# Antibody substitutions at an interface with HisIE

The target is the histidine biosynthesis bifunctional protein HisIE.

Target sequence: MSNYELEEGKRLNLDFKKLRKVANCDTDVLPAVAQDAQTGEVLILGYVNALALDTARETGMATFWSTSRNELWIKGKTSGDFLKLEEVRVNCEQNSLLYLVTPAGKGACHTKESTGQARSGCYYRRLDADGSLSFVRPEPTE

Starting antibody Fv (VH and VL, each numbered sequentially): VH: QVQLVQSGAEVKKPGASVKVSCKAFGYTDIYTLIHWVRQAPGQGLEWVGWIFPLLGTTRYAQKFQGRVTMTRDTSISTAYMELSRLRSDDTAVYYCARMVLDSGPPLHSWGQGTMVTVSS VL: DIQMTQSPSSVSASVGDRVTIACQASQYIDFLLNWYQQRPGKAPQLLIYKASSLESGVPSRFSGSGSGTDFTLTINSLQPEDFATYYCQQLQSTRRTFGGGTKLEIK

Structure prediction before any mutation:
Amino acid sequence: MSNYELEEGKRLNLDFKKLRKVANCDTDVLPAVAQDAQTGEVLILGYVNALALDTARETGMATFWSTSRNELWIKGKTSGDFLKLEEVRVNCEQNSLLYLVTPAGKGACHTKESTGQARSGCYYRRLDADGSLSFVRPEPTE
Amino acid sequence: QVQLVQSGAEVKKPGASVKVSCKAFGYTDIYTLIHWVRQAPGQGLEWVGWIFPLLGTTRYAQKFQGRVTMTRDTSISTAYMELSRLRSDDTAVYYCARMVLDSGPPLHSWGQGTMVTVSS
Amino acid sequence: DIQMTQSPSSVSASVGDRVTIACQASQYIDFLLNWYQQRPGKAPQLLIYKASSLESGVPSRFSGSGSGTDFTLTINSLQPEDFATYYCQQLQSTRRTFGGGTKLEIK
């Protein structure tokens, strides 16, 4: 499946092997969700190790660990459009994190709508009752 | 590539202050910390602290808290470390080193070092 | 702050020898440890990052291993240019602390 078809298509193609891949990375991680502090929108789910969390708290930028690249990941490397960290919340069993954030720039996702606008987050498609995908925000019509 | 060029050697008396500069050339990544590390003659490396030039945030080793101030001037890509109330055991070479946050966090680039001598 | 303990503080060896240097962290640091080489009068240079990954241009006679709290740098078949001081540094915290160093001297 092409990257375009994966990110923009209507066919469901979930990667159920994802967590097995994460478990095989070089460092111990927890899941972390970034949520827009003003709108309540869930923007990204990523992973953090102790260094990513320390970096996020010390620098004020939401910071994740890329389990595929085995390094820190921070949104907006070239643009400076980072997710400003307002608060870190911890779940009841202390095995996941919630980053409450304010985006410093455009969207939190690398993909764009057909209009060229950056998407606010990575959850821009819904799973419909028939098992196909549709966009949460309809494309503009004539 | 990235080069860090530090200010020249300093000779100071006890009780004085010193301010060392670290200018970056070829710098393109904005998510960078500038670390300061010192080394007394014949001794090991000692972490002093870091500054995050983008936001101006700083963190200092506990030993130096209250005596060190790190600042920056982003218009000339320069970081500064100022150490006050100097003592003879502050005699050391002071290095700056660059850490790029989002490409794996080793200290890739080091300045040439600035010798600070504290003597009466 | 995380304390890093290196041993030995110095070692004498001959060209061609195999040398191991140990580093122990005061708390769990996963694989987040670097090794630096410092020649006299020079700034430190990165040798190994994330416990076992060789920096570009570093000879294959250098290797790193370990995780958690106990780490080892190994130099196989010492060369004359390897006589230097070696430092470990933890990466678990942005407050980057170093080990005390191990001076490798010619026998």
């Amino acid at each position: 499946m092409s990257n375009y078809e994966l990110e923009e298509g209507k066919r469901l193609n979930l990667d159920f092997k994802k967590l097995r891949k994460v478990a095989n990375c070089d460092t111990d991680v927890l899941p972390a969700v970034a949520q827009d502090a003003q709108t309540g929108e869930v923007l990204i789910l990523g992973y953090v190790n102790a260094l990513a969390l320390d970096t996020a708290r010390e620098t004020g930028m939401a910071t994740f660990w890329s389990t595929s690249r085995n390094e820190l990941w921070i949104k907006g490397k070239t643009s400076g459009d980072f997710l400003k960290l307002e608060e870190v919340r911890v779940n009841c069993e202390q095995n996941s994190l919630l980053y409450l954030v304010t985006p410093a720039g455009k969207g939190a996702c690398h993909t764009k709508e057909s209009t060229g606008q950056a998407r606010s987050g990575c959850y821009y498609r819904r799973l419909d009752a028939d098992g196909s995908l549709s966009f949460v925000r309809p494309e503009p019509t004539e | 590539q990235v080069q860090l060029v530090q200010s020249g050697a300093e000779v100071k008396k006890p009780g004085a202050s010193v301010k060392v500069s670290c200018k970056a050339f070829g710098y393109t990544d904005i998510y960078t910390l500038i670390h300061w590390v010192r080394q007394a003659p014949g001794q090991g490396l000692e972490w002093v602290g870091w500054i995050f030039p983008l936001l101006g945030t700083t963190r200092y080793a506990q030993k130096f808290q209250g005596r060190v101030t790190m600042t920056r001037d982003t218009s000339i890509s320069t970081a500064y470390m100022e150490l006050s109330r100097l003592r003879s055991d502050d005699t050391a070479v002071y290095y700056c080193a660059r850490m790029v946050l989002d490409s794996g966090p080793p200290l890739h680039s080091w300045g040439q070092g600035t010798m600070v001598t504290v003597s009466s | 702050d995380i304390q890093m303990t290196q041993s030995p503080s110095s070692v004498s060896a001959s060209v061609g020898d195999r040398v191991t240097i140990a580093c122990q962290a005061s708390q769990y640091i996963d694989f987040l440890l670097n090794w630096y080489q410092q020649r006299p009068g020079k700034a430190p240079q990165l040798l190994i990052y994330k416990a076992s990954s060789l920096e570009s241009g570093v000879p294959s006679r250098f290797s790193g291993s370990g995780s958690g709290t106990d780490f080892t740098l190994t130099i196989n078949s010492l060369q004359p240019e390897d006589f230097a001081t070696y430092y470990c540094q933890q990466l678990q915290s942005t407050r980057r602390t170093f080990g005390g160093g191990t001076k490798l001297e010619i026998k």

All structures and outcomes described here are computed predictions, and none has been measured in the laboratory.

## 1. VH Tyr31Pro / VL Lys50Leu

The first step combines VH Tyr31Pro in CDR-H1 with VL Lys50Leu in CDR-L2, and predicted binding is much weaker. In the parent, VH Tyr31 lies against target residues Met61, Ile74, Gly76, Lys77, Gly80 and Phe82 and hydrogen-bonds to the backbone of Lys75 and Gly76. VL Lys50 bonds to the backbone of target Asn70.

The variant cannot be placed reliably on the target. Proline has neither the broad ring nor the hydroxyl of tyrosine, and a leucine side chain cannot form hydrogen bonds, so either substitution could be responsible. The starting design remains the parent.

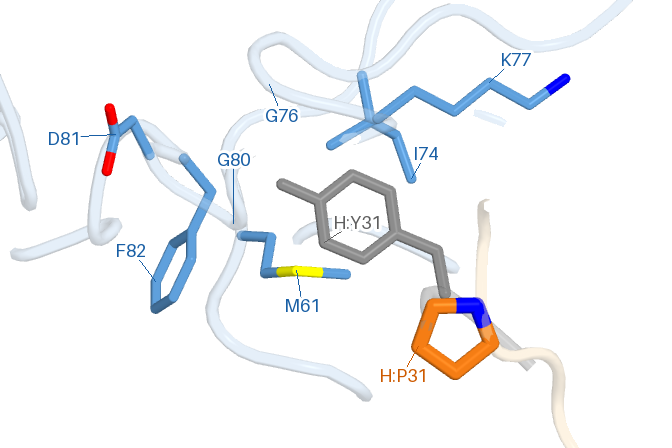
VH Tyr31Pro is overlaid on the parent's pose, with the old side chain gray, the new one orange, and target residues including Met61, Ile74, Lys77 and Phe82 blue. Only one of the repeated predictions is pictured each time, with dashes for its possible hydrogen bonds; only those that persist from model to model count as bonds in the text.

## 2. VH Phe52Ile / VH Asp102Met

VH Phe52Ile in CDR-H2, together with VH Asp102Met in CDR-H3, is expected to reduce affinity sharply. VH Phe52 normally rests on target Thr59 and Met61, while VH Asp102 contacts target Ile74 and forms a salt bridge with Lys77.

No dependable binding mode emerges for the variant. It gives up both an aromatic face and a complementary charge, and the cost of the two cannot be separated. Neither substitution is kept.

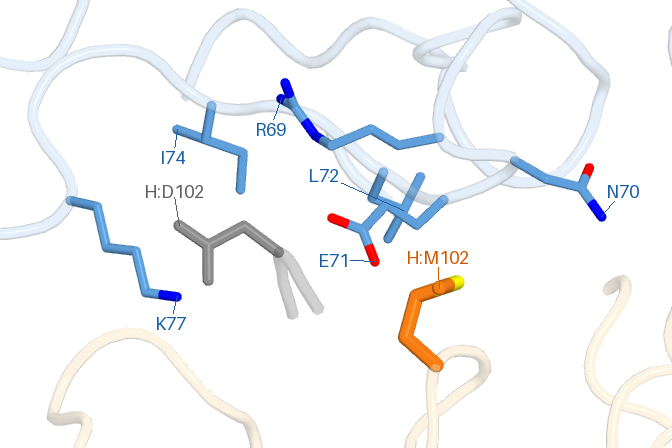
VH Asp102Met is overlaid on the parent's pose near target Arg69, Glu71, Ile74 and Lys77.

## 3. VH Ser103Gly / VL Asp30Glu

With VH Ser103Gly in CDR-H3 and VL Asp30Glu in CDR-L1, predicted binding is improved. VL Asp30 hydrogen-bonds to target Thr27 and the backbone of Asp28, but it also sits near the negative charge of Asp28. The longer glutamate keeps the Thr27 interactions and loses both the backbone bond and the close approach of like charges.

VH position 103 only grazes the target with either residue, although glycine may let the loop settle differently. Elsewhere, CDR-H2 gains contacts with target Thr59 and Gly60, while VH Tyr31 loses those with Lys75 and Gly80. Relief of repulsion is a plausible contributor, but neither substitution is tested alone. Both pass into the new parent.

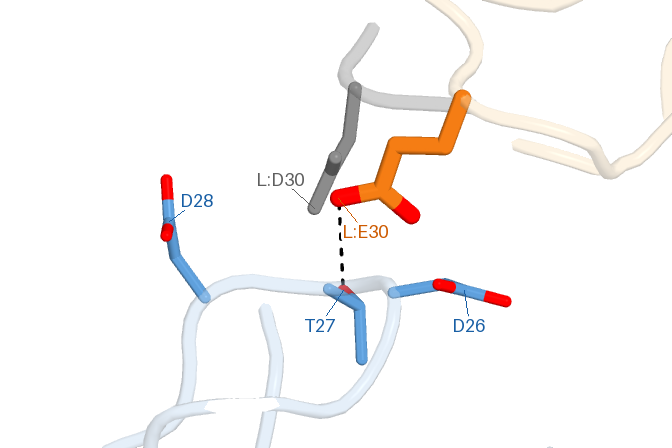
VL Asp30Glu is shown beside target Asp26, Thr27 and Asp28.

## 4. VH Asp29Gln / VH Trp50Arg

A variant carrying VH Asp29Gln in CDR-H1 and VH Trp50Arg in CDR-H2 is far less likely to bind, by the model. In the parent, VH Asp29 pairs with target Lys77, and VH Trp50 lies against target Glu58 and Thr59.

Arginine might seem a natural partner for Glu58, yet the model finds no convincing complex. A flexible, charged side chain may be a poor substitute for the flat indole, and glutamine cannot maintain the salt bridge. The parent is retained.

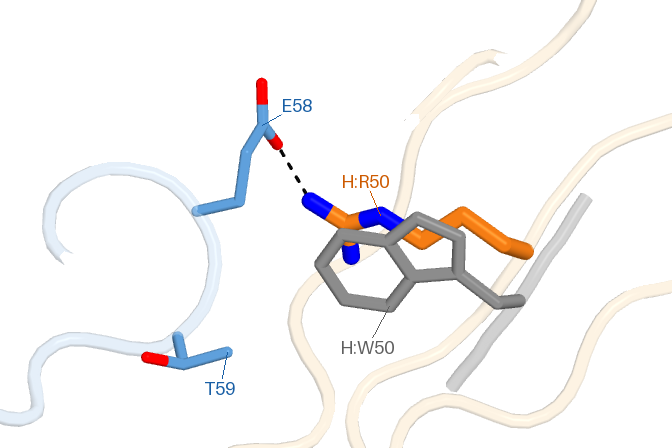
VH Trp50Arg is shown with target Glu58 and Thr59.

## 5. VH Val100Tyr / VH Asp102Glu

The CDR-H3 pair VH Val100Tyr/Asp102Glu is predicted to be tolerated, with little change in binding. Neither residue at VH position 100 makes a lasting contact with the target.

In the current parent, VH Asp102 forms a salt bridge with target Arg69 but lies close to the like charge of Glu71. Glutamate loses both, stays against target Trp73, Ile74 and Lys77, and adds a hydrogen bond to the Ile74 backbone. These gains and losses may roughly cancel. The pair is not carried forward.

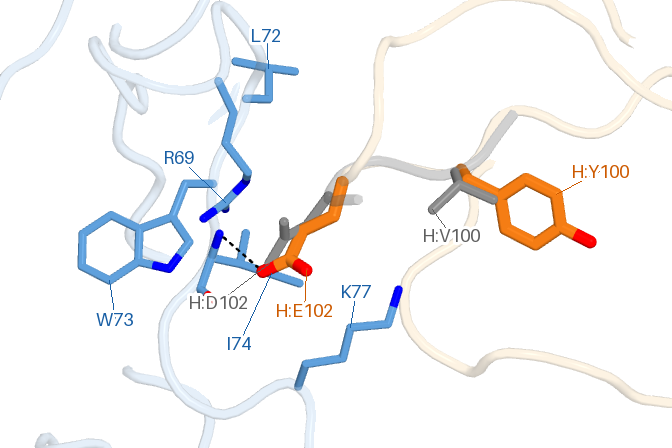
VH Val100Tyr/Asp102Glu is shown with target Arg69, Leu72, Trp73, Ile74 and Lys77.

## 6. VH Trp50Gly / VL Thr94His

Combining VH Trp50Gly in CDR-H2 with VL Thr94His in CDR-L3 is predicted to be severely damaging. Both parent residues meet the same target helix: VH Trp50 at Glu58 and Thr59, and VL Thr94 at Asp54, Thr55 and Glu58, with a hydrogen bond to the last.

The variant's placement is too uncertain to define new contacts. Glycine removes the whole indole, and histidine may fit poorly where a small hydroxyl side chain sat, so either could loosen the hold on this helix. The parent stands.

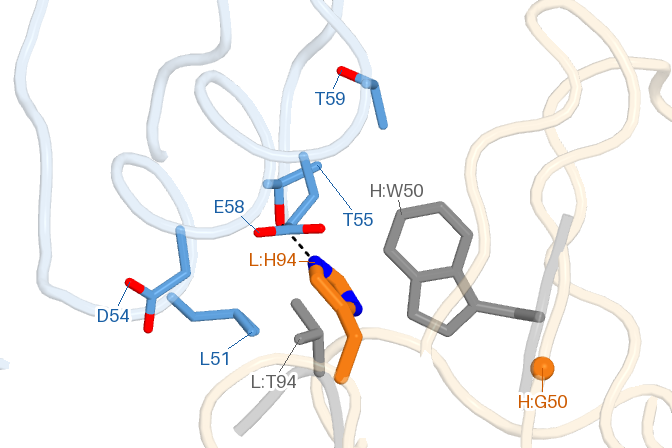
VH Trp50Gly and VL Thr94His are shown with target Leu51, Asp54, Thr55, Glu58 and Thr59.

## 7. VH Thr57Leu / VH Arg59Gly

After VH Thr57Leu/Arg59Gly in CDR-H2, predicted binding is greatly reduced. VH Thr57 touches target Thr59 and hydrogen-bonds to its backbone, and VH Arg59 lies along target Glu58 in a salt bridge.

The substitutions remove both polar side chains from this end of the helix, which may explain why no trustworthy pose is found. Both are discarded.

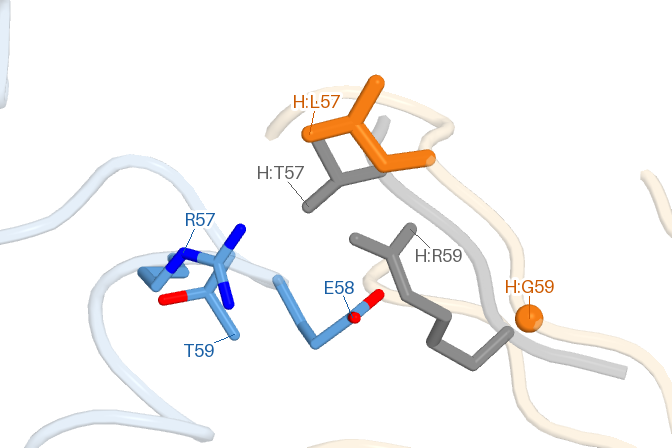
VH Thr57Leu/Arg59Gly is shown with target Arg57, Glu58 and Thr59.

## 8. VH Arg59His / VL Thr94Asn

VH Arg59His in CDR-H2 and VL Thr94Asn in CDR-L3 leave predicted binding essentially unchanged. Histidine still rests against target Glu58, though without the salt bridge. Asparagine exchanges the threonine's contacts along the helix for a hydrogen bond to target Thr55.

The Glu58 salt bridge therefore appears dispensable, at least when both replacements are polar and still reach the helix. This suggests that the previous step lost more than a charge pair. The parent stays the same.

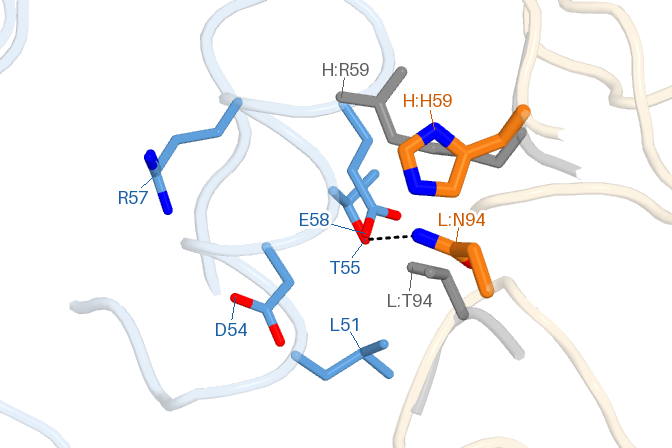
VH Arg59His and VL Thr94Asn are shown with target Asp54, Thr55, Arg57 and Glu58.

## 9. VH Tyr31Ile / VH Thr57Asn

VH Tyr31Ile in CDR-H1, paired with VH Thr57Asn in CDR-H2, is expected to reduce affinity. Isoleucine preserves contact with target Met61, Ile74, Gly76 and Lys77, but it neither reaches Phe82 nor bonds to the Gly76 backbone. Asparagine moves the backbone hydrogen bond from target Thr59 to Glu58 and no longer rests on Thr59.

CDR-H1 gains interactions with target Lys77, while other binder contacts with Asp54, Thr59 and Gly60 disappear. The shorter reach of isoleucine may matter, as may the rearrangement along the helix. Neither substitution is adopted.

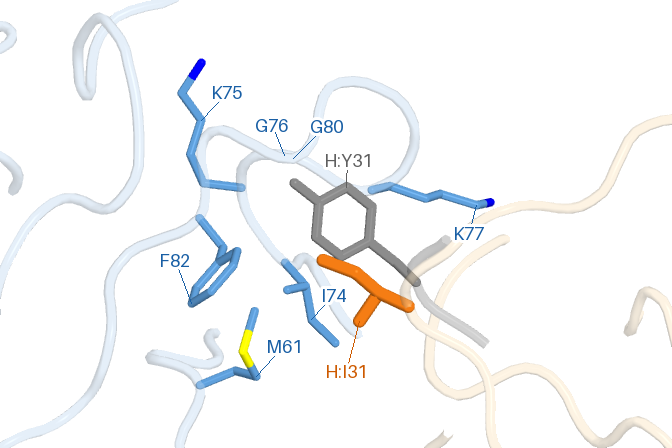
VH Tyr31Ile is shown among target Met61, Ile74, Gly76, Lys77 and Phe82.

## 10. VH Leu55Phe / VH Pro105Val

With VH Leu55Phe in CDR-H2 and VH Pro105Val in CDR-H3, predicted binding is stronger. Phenylalanine keeps the leucine's contacts with target Gly60 and Phe82 and extends to Met61 and Lys84. Valine meets target Leu72, whereas the proline has no persistent partner in the parent.

VH Ile30 also gains contact with target Phe82, and VH Leu101 with Met61. Fuller coverage of nonpolar surface is the likely explanation, and both substitutions could contribute. This variant becomes the parent.

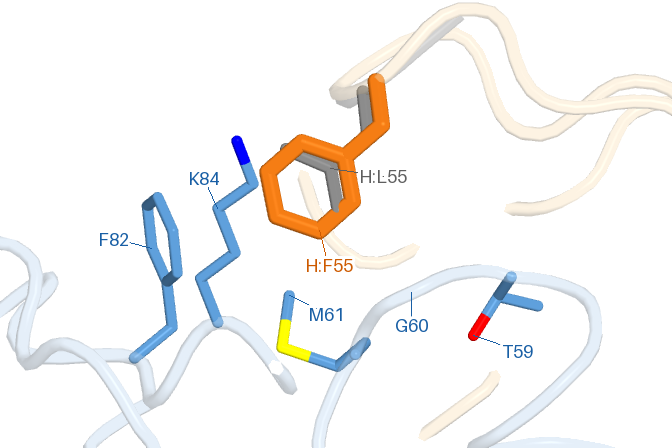
VH Leu55Phe is shown with target Thr59, Gly60, Met61, Phe82 and Lys84.

## 11. VH Gly104Pro / VL Leu91Tyr

Introducing VH Gly104Pro in CDR-H3 and VL Leu91Tyr in CDR-L3 is expected to enhance affinity. VL Leu91 scarcely reaches target Leu51, whereas the larger tyrosine sits against it. VH position 104 only brushes target Glu71 before and after, so any benefit of proline may come from stiffening the loop.

Nearby contacts shift as well: VH Leu101 takes over from VH Leu33 at target Thr59, and VH Asp29 loses its salt bridge with target Lys77. That bridge is apparently not essential here. Both substitutions are carried forward.

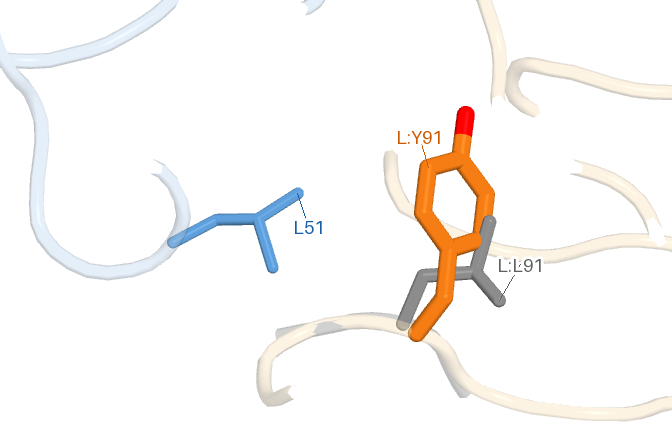
VL Leu91Tyr is shown beside target Leu51.

## 12. VL Glu30Gln / VL Thr94Arg

VL Glu30Gln in CDR-L1 and VL Thr94Arg in CDR-L3 are together predicted to be highly damaging. Glutamine reproduces the glutamate's interactions with target Thr27. Arginine gains a salt bridge with target Glu58, but it loses the hydrogen bonds to Asp54 and the contact with Thr55, and brings its charge close to target Arg57.

The contact changes point toward VL position 94, although an effect of neutralizing VL Glu30 cannot be excluded. A new salt bridge need not repay lost hydrogen bonds and nearby repulsion. The parent is kept.

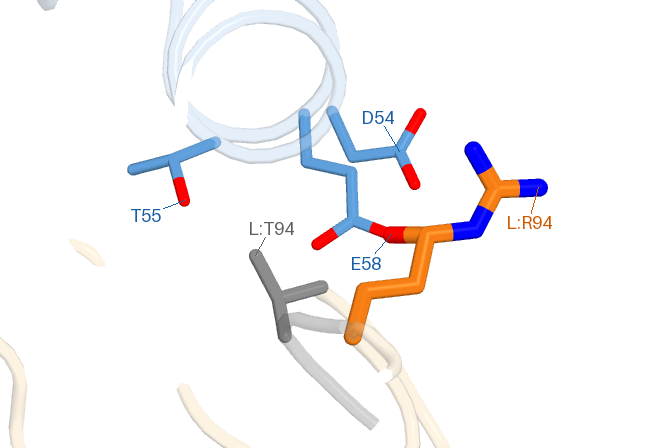
VL Thr94Arg is shown with target Asp54, Thr55 and Glu58.

## 13. VH Leu54Ile / VH Pro104Arg

VH Leu54Ile in CDR-H2 and VH Pro104Arg in CDR-H3 make the antibody much less likely to bind, by the model. VH Leu54 rests on target Phe82, while isoleucine, which branches nearer the backbone, only skims Phe82 and Met61. Arginine, like the proline, hardly engages target Glu71 and forms no salt bridge with it.

VH Ile30 and VH Leu101 also lose contact with target Phe82 and Met61, respectively. Looser nonpolar packing and a less constrained CDR-H3 may both contribute, though the contacts do not fully explain so large a loss. The pair is set aside.

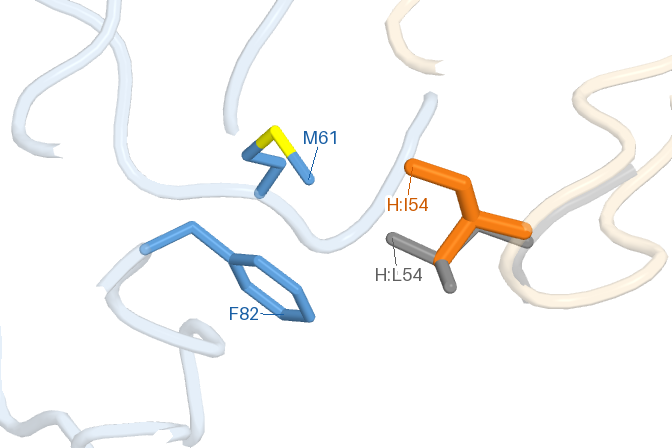
VH Leu54Ile is shown with target Met61 and Phe82.

## 14. VH Phe55Asp / VH Thr57Ile

For the CDR-H2 pair VH Phe55Asp/Thr57Ile, predicted binding is far weaker. Aspartate gives up the ring's contacts with target Gly60, Met61, Phe82 and Lys84, and does not pair with the lysine. Isoleucine lacks the hydroxyl for the bond to the target Thr59 backbone and makes only glancing contact.

A short, charged side chain probably suits this largely nonpolar patch poorly. New interactions elsewhere, including a salt bridge from VH Asp102 to target Arg69, do not make up for the combined losses. The parent is unchanged.

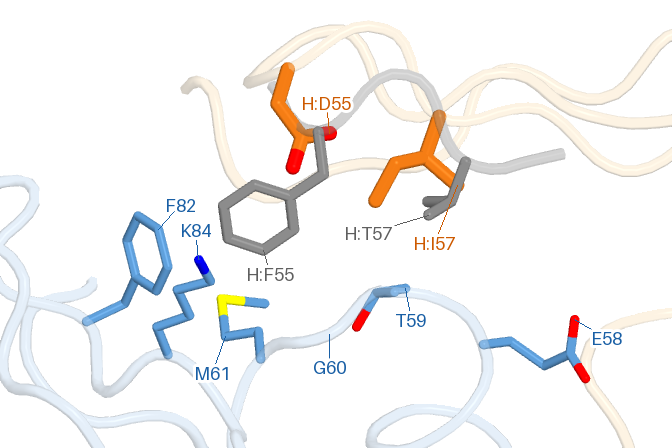
VH Phe55Asp/Thr57Ile is shown with target Glu58, Thr59, Gly60, Met61, Phe82 and Lys84.

## The resulting design and what the predictions favor

The best design is the one from step 11, and its predicted binding is much stronger than that of the starting antibody. It carries VH Leu55Phe/Ser103Gly/Gly104Pro/Pro105Val and VL Asp30Glu/Leu91Tyr, and its interface is modelled with confidence.

Final sequence: VH: QVQLVQSGAEVKKPGASVKVSCKAFGYTDIYTLIHWVRQAPGQGLEWVGWIFPLFGTTRYAQKFQGRVTMTRDTSISTAYMELSRLRSDDTAVYYCARMVLDGPVPLHSWGQGTMVTVSS VL: DIQMTQSPSSVSASVGDRVTIACQASQYIEFLLNWYQQRPGKAPQLLIYKASSLESGVPSRFSGSGSGTDFTLTINSLQPEDFATYYCQQYQSTRRTFGGGTKLEIK

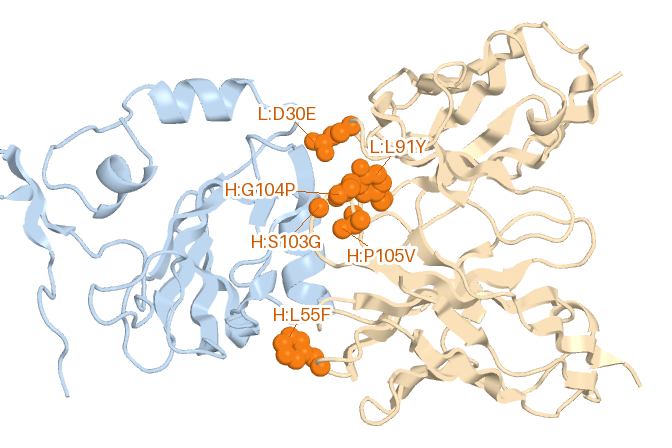
The final complex is shown with the target pale blue, the binder pale orange, and side chains that differ from the start as orange spheres.

The predictions favor broad aromatic and aliphatic coverage of target Met61, Ile74 and Phe82. VH Tyr31 supplies both a ring and a hydrogen bond to the target backbone, supported by VH Ile30, Phe52, Leu54, Phe55 and Leu101. Nonpolar contacts from VH Val105 to target Leu72 and from VL Tyr91 to target Leu51 accompany further gains.

Along the target helix from Asp54 to Thr59, the model favors tryptophan at VH 50 and compact hydrogen-bonding side chains at VH 57 and VL 94, where threonine serves well. Either arginine or histidine at VH 59 can meet target Glu58. In CDR-H3, either acidic residue is accepted at VH 102, and glycine and proline follow in the best design, with VH Gly103 bonding backbone to backbone with target Leu72. Glutamate at VL 30 holds target Thr27 while staying clear of Asp28.

The predictions argue against removing the interface aromatics, placing aspartate at VH 55, stripping the polar group from VH 57, or bringing a positive charge near target Arg57. Because every substitution is made as part of a pair, these preferences for individual positions remain inferences. Overall, close packing and well-placed hydrogen bonds track predicted binding better than added salt bridges do.